Design review of a minibinder against a Nitrospira TlpA family protein disulfide reductase

Target sequence: MMWLCMSLLLWGTSLLLPQSVAAGIHDLYAQAGVKEMAEPLAAPEFALTTIEGRMIDSSHLRGNVVLVNFWATWCGPCKEEMPALKRLKESFAGSSFELLAVTTDQQVEAIRTFVRALGLEFPVLLDNTKDVSAAFGVRGLPTTVLIDRQGHLVGRAVGPRAWDSAESVALVRQILEGMK

Starting binder, 70 residues: QDEDYESEEAQAAQWEKFLKIYEEAEANGMIMAEYLEKKYGISLEDFFSFLGEGDKSLEELEDYKKEKQQ

Predicted complex (target, then binder):
């Protein structure tokens, strides 16, 4: 009677995607908990000095995906997510991915101690005037923004995230591969 | 004013606990993440979560792993 033949199999290999990690870019933003920007606007430009005294100019970062993390040493959730940010950066070692930690915190020696204690290897930038934080619309910490290779603001997250998660890694990888 | 000023004493207490563990790690020739894992069996994330609870002493840190591992 019953040929369960399910001949419907002829086509639908793509039908068998229960948890597709290769979902479209919109799903990757949602899975990483990052708000996708509806229109790619030019990110504010900045030039800030690292805690080591080196100048970083955002105009020289074109061609990279840039993650900018706004934080402070007095912000508990900011510190809590730093190990995940470190691991995210490590996952993209050698790639055109830059991670910048920007702070308005005036306690430079506390910042240096924290950076050394955690072995952070990405630049930590001083926004002493708070102008860069304001230009990015930072109102709460931590705030993280993603900037594509063309210098457009493409993503924003307010509050901590599991930045070393498969979802976060997948999102950054997809932005690196040049999807709009 | 607000969150920063109201938690100034809490921030200082958390920083002192952070420094104590960092100095112990250095005294043992380790970075902080390695020291916390080796000595207490916790991650940096667990340690920062512990610090954020505010009212716990460092002596309670050994028990913190047991509370997190359910």

The site is mostly helical. Target residues A110, T113, F114, A117 and L118 form a largely nonpolar patch, with R116 at its edge. A neighbouring stretch carries G76, P77, K79, E80, P83, A84 and R87, and W74 lies in a loop. Below, residues numbered up to 70 are the binder's and higher numbers are the target's. All structures and outcomes here are model predictions, and none has been measured.

The starting binder covers the patch with W15, F18 and Y22 from helix 1 and M32 from helix 2, while Q11 rests on W74. Helix 3 sets L44, E45 and F48 against the neighbouring stretch. Each design modifies the best one so far, called the working design, and is compared with it.

1. Q11→S/L19→F seems to diminish predicted affinity sharply. Both positions are in helix 1, where Q11 lies against target W74 and L19 only grazes T113. Serine may be too short to reach the tryptophan, and phenylalanine may crowd the rim. The variant has no reliable bound structure, so neither idea can be checked.

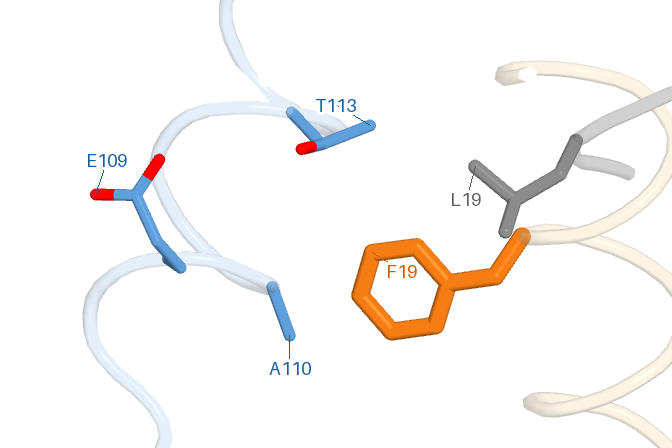
L19→F near target E109, A110 and T113, with the old side chain in gray, the new one in orange and target residues in blue. Here and below, any dashes link polar atoms that lie close in one sampled model; some don't hold up in repeat predictions, and the text doesn't count them.

2. Y22→W/F48→L likely makes a far looser binder than the working design, with no dependable placement in the model. Y22 covers target T113 and A117 and hydrogen-bonds to R116, while F48 spans K79, E80, F114 and L118. The larger indole may fit poorly at 22. Leucine also offers less surface at 48, and this pair cannot separate the effects.

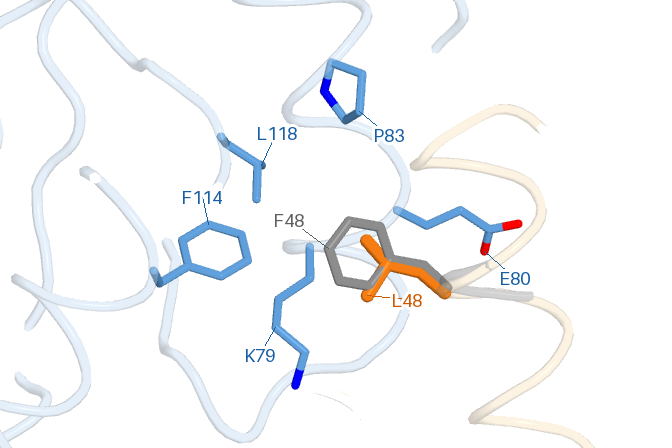
F48→L laid onto the earlier pose, among target K79, E80, P83, F114 and L118.

3. As a result of L44→Y/E45→D, predicted affinity falls steeply. L44 sits against target P83 and L118, and E45 touches P83 and forms a salt bridge with R87. Aspartate keeps the charge on a shorter arm, whereas tyrosine brings a bulky ring and a hydroxyl to a compact nonpolar contact. Crowding at 44 is plausible, but the modelled complex is too uncertain to show it.

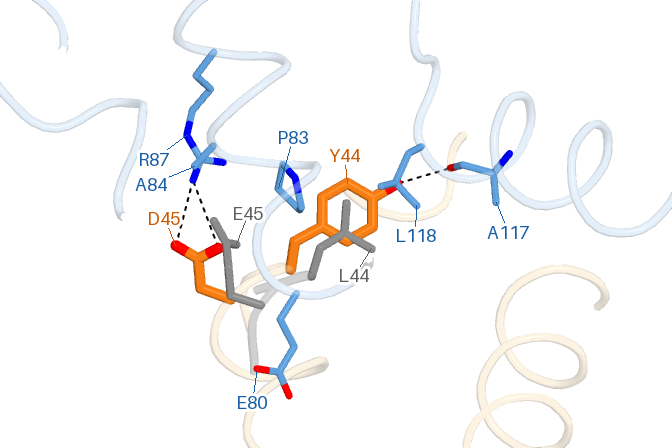
L44→Y/E45→D near target E80, P83, A84, R87 and L118.

4. Introducing Y22→W/L44→N/E45→D is predicted to lower binding greatly, again without a trustworthy structure. Asparagine puts a polar amide where leucine meets target P83 and L118, which could be costly to bury. The other two substitutions have each appeared in a much weaker design, but never alone, so the cause stays open.

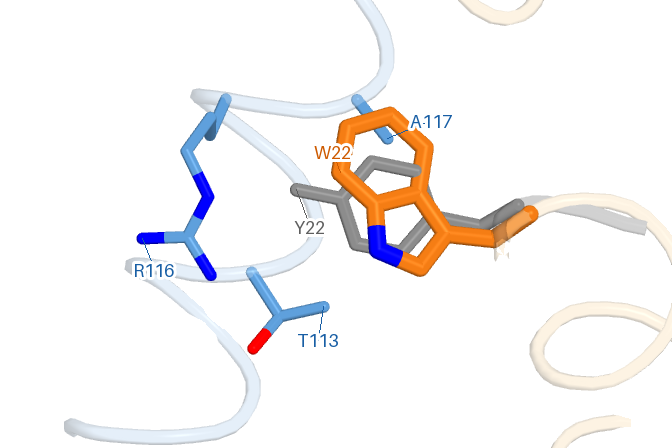
Y22→W laid onto the earlier pose, beside target T113, R116 and A117.

5. One would expect the D4→E/F18→L/F48→Y variant to bind much more weakly than the working design, and the model cannot settle its position. D4, in a loop, hardly reaches target W74. F18 lies on F114, A117 and L118, where leucine may leave a gap. Tyrosine at 48 adds a hydroxyl that may be hard to accommodate among K79, E80, F114 and L118.

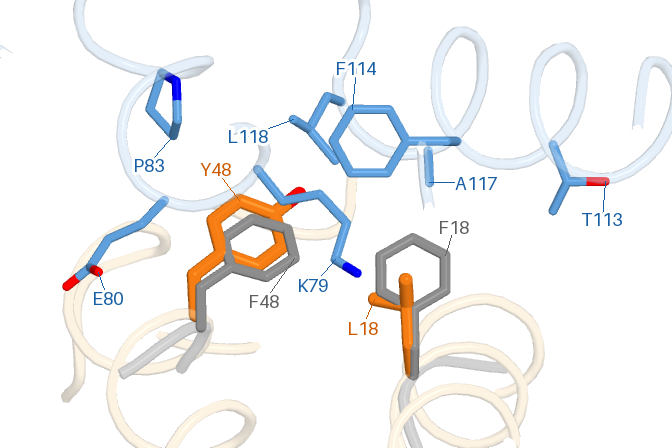
F48→Y/F18→L laid onto the earlier pose, with target K79, E80, P83, F114, A117 and L118.

6. Carrying Y22→F/G52→N, the binder is predicted to be stronger and becomes the working design. F22 gives up the hydrogen bond to target R116 but packs against that residue, T113 and A117, so the hydroxyl appears dispensable. In helix 3, G52 has no stable contact, whereas N52 rests on G76 and hydrogen-bonds to both its backbone and E80. Q11 loses its packing on W74. The new polar contacts could explain the gain, although neither substitution is tested alone.

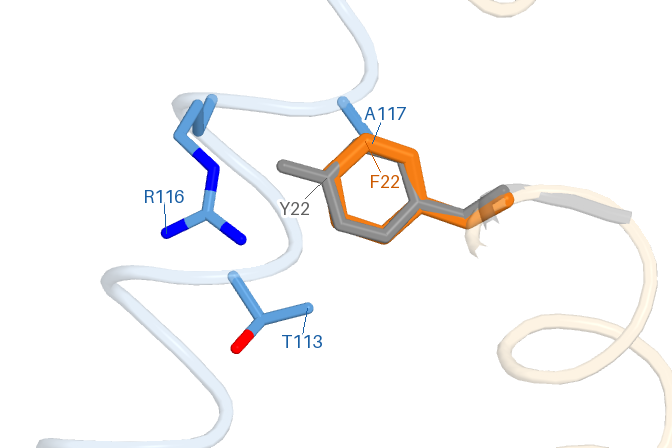
Y22→F beside target T113, R116 and A117.

7. W15→L/M32→P seems to cut predicted affinity severely, leaving no credible binding mode. W15 lays a broad ring over target A110 and T113, which leucine probably cannot cover as well. M32 touches A117, and proline could both remove that contact and disturb helix 2.

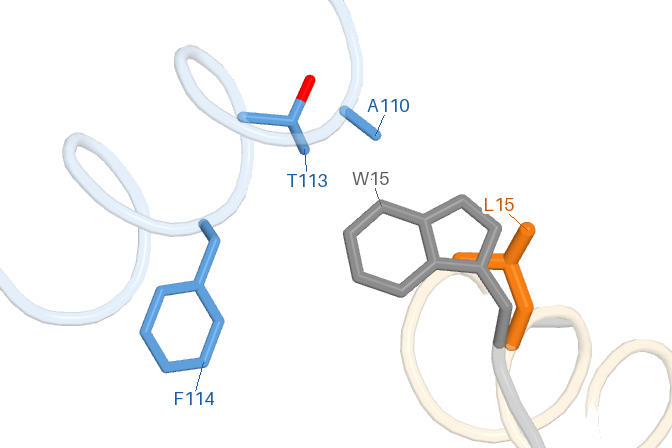
W15→L laid onto the earlier pose, by target A110, T113 and F114.

8. E3→D/S49→D likely gives a much looser binder in the prediction. Loop residue 3 goes from no persistent contact to brushing target P77. In helix 3, S49 lightly touches E80, and D49 brings a negative charge close to that same carboxylate. N52 also loses its packing and hydrogen bond with G76. Repulsion from E80, unsettling this part of the helix, is a reasonable inference.

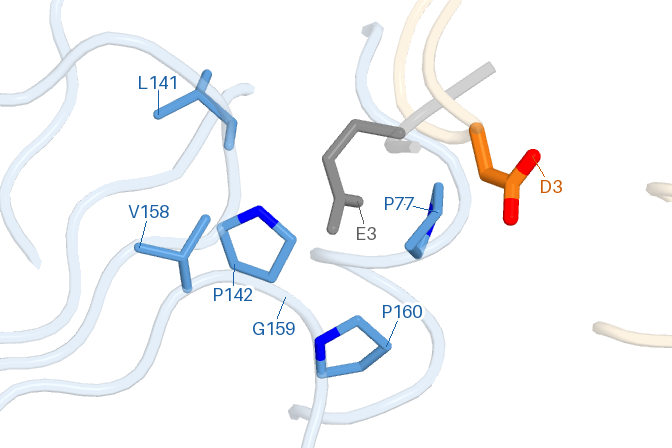
E3→D with target P77, L141, P142, V158, G159 and P160.

9. As a result of Y5→E/L44→V, predicted affinity decreases. In the working design, loop residue Y5 packs against target W74 and C75 and hydrogen-bonds to the backbone of L141, but E5 holds no lasting contact. The shorter V44 keeps P83 and loses L118. M32 gains a backbone-to-backbone hydrogen bond with A117, while N52 loses its bond to G76. Reduced packing at either substituted position could account for the decline.

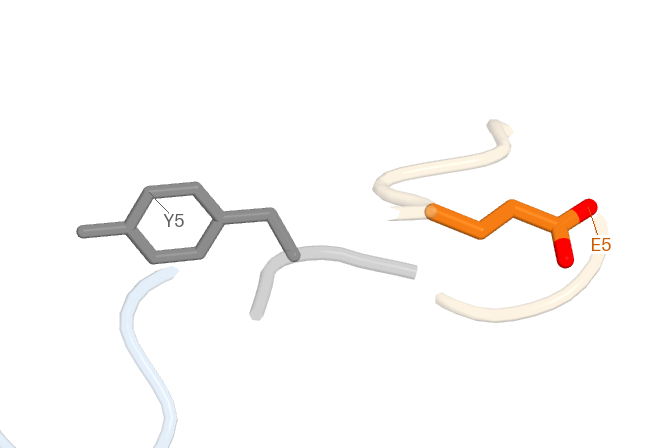
Y5→E, with the old binder laid onto the new pose and no target residue close enough to draw.

10. Introducing F22→I/E45→D is expected to lower binding markedly, and no convincing complex emerges. The flat ring of F22 lies across target T113, R116 and A117, a surface that branched isoleucine may cover poorly. Aspartate again shortens the side chain facing R87, with its own effect unresolved.

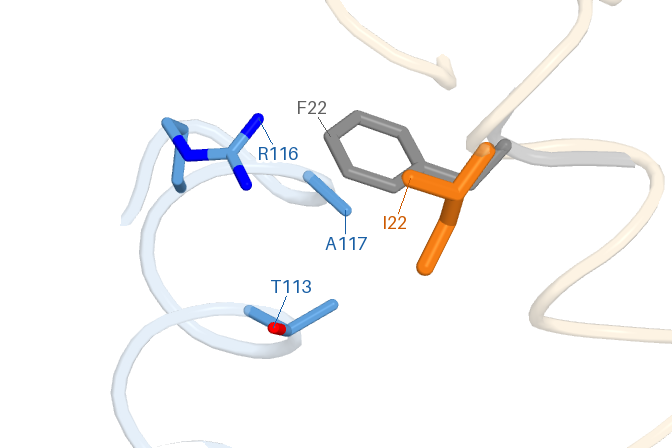
F22→I beside target T113, R116 and A117.

11. One would expect the Q11→F/W15→I/N52→Q variant to bind far more weakly, and its placement is unreliable. Phenylalanine enlarges a residue that now just skims target W74. Isoleucine removes the indole from A110 and T113. Glutamine keeps the amide of N52 but extends it by one carbon, possibly misaligning the hydrogen bonds to G76 and E80.

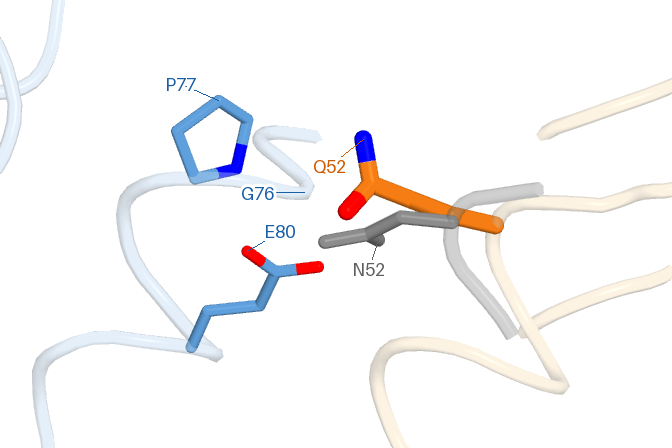
N52→Q near target G76, P77 and E80.

12. Carrying F18→S/E45→R, the binder is probably much weaker, as the model finds no secure way to dock it. Serine strips away the ring that covers target F114, A117 and L118. Arginine replaces the salt-bridge partner of R87 with a like charge. Either could be enough.

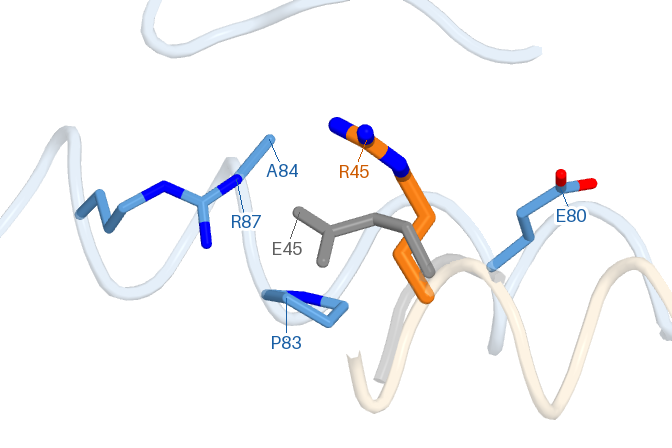
E45→R laid onto the earlier pose, near target E80, P83, A84 and R87.

13. E45→D/F48→L seems to enhance predicted affinity, and both substitutions enter the working design. D45 keeps the contact with target P83 and the salt bridge to R87. L48 rests on E80 and P83, giving up K79, F114 and L118, and N52 loses its hydrogen bond to G76. These contacts do not explain the gain. Both substitutions have appeared in much weaker designs, which suggests that their companions there, such as W22, I22, Y44 and N44, were the problem, or that context matters.

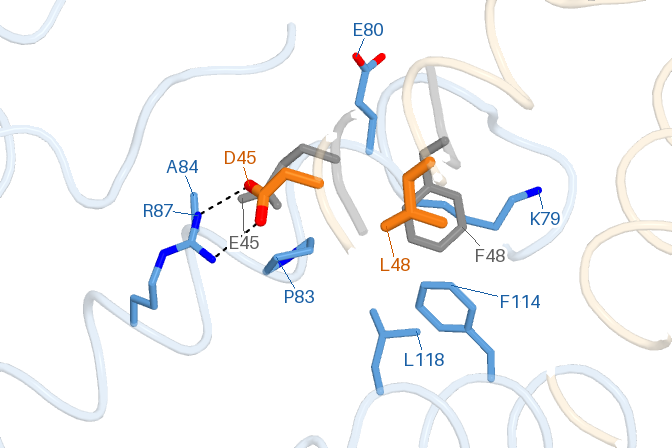
F48→L/E45→D among target K79, E80, P83, R87, F114 and L118.

14. L19→M/F22→P/L44→G likely loosens predicted binding drastically, with no well-defined complex. L19 has only a marginal contact with target T113. Proline removes the ring from T113, R116 and A117 and may kink helix 1. Glycine leaves no side chain for P83 and L118 and may destabilize helix 3.

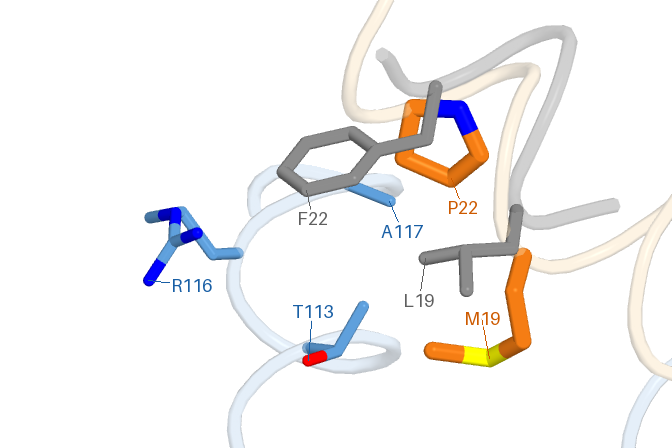
F22→P/L19→M laid onto the earlier pose, by target T113, R116 and A117.

15. As a result of I31→S/A33→E/L44→I, predicted affinity increases, and all three substitutions are kept. Position 31, in a loop, and position 33, in helix 2, have no steady contact with the target before or after. I44 meets target P83 and L118 just as leucine does, and N52 regains its hydrogen bond to the G76 backbone. A small adjustment of helix 3 may help, but the gain cannot be assigned to one substitution.

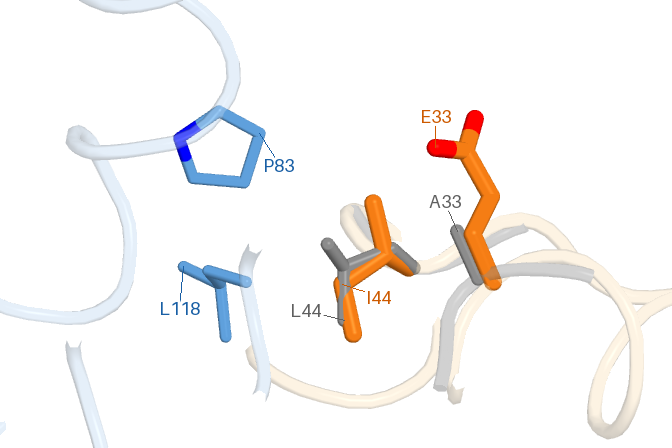
L44→I/A33→E, with target P83 and L118.

Design 15 is the best overall. It carries Y22→F/I31→S/A33→E/L44→I/E45→D/F48→L/G52→N and is predicted to bind far better than the start, with a confidently modelled interface.

Final sequence: QDEDYESEEAQAAQWEKFLKIFEEAEANGMSMEEYLEKKYGISIDDFLSFLNEGDKSLEELEDYKKEKQQ

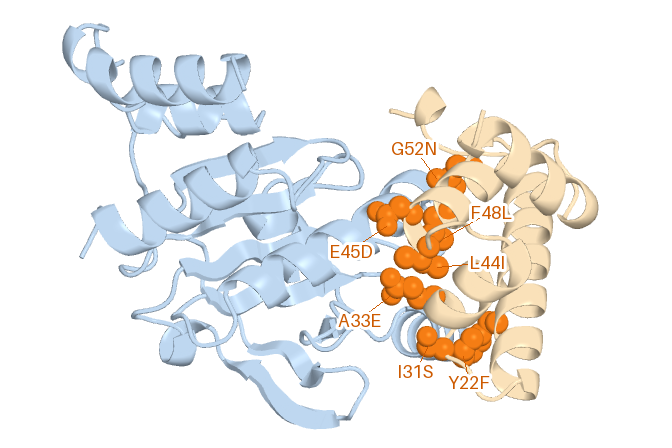
The final complex, with the target in pale blue, the binder in pale orange and side chains that differ from the start as orange spheres.

On the target's nonpolar patch, the predictions favor aromatic side chains from helix 1: W15 over A110, T113 and F114, F18 over F114, A117 and L118, and F22 over T113, R116 and A117. In the final model, M32 also covers A117, Q11 rests on W74, and E26 forms a salt bridge with R116.

Along helix 3, they favor medium-sized aliphatic residues, with I44 reaching both P83 and L118 and L48 lying on E80 and P83. They also favor an acid at 45 for R87, and neutral hydrogen-bond donors near E80: S49, and N52, which also reaches the G76 backbone.

The predictions argue against an acid at 49, a base at 45, proline in the contacting helices, and loss of the rings at 15, 18 or 22. Tryptophan at 22, tyrosine at 48, and small, polar or aromatic residues at 44 also appear only in weaker designs. Every substitution here comes with at least one other, so these single-position preferences remain inferences.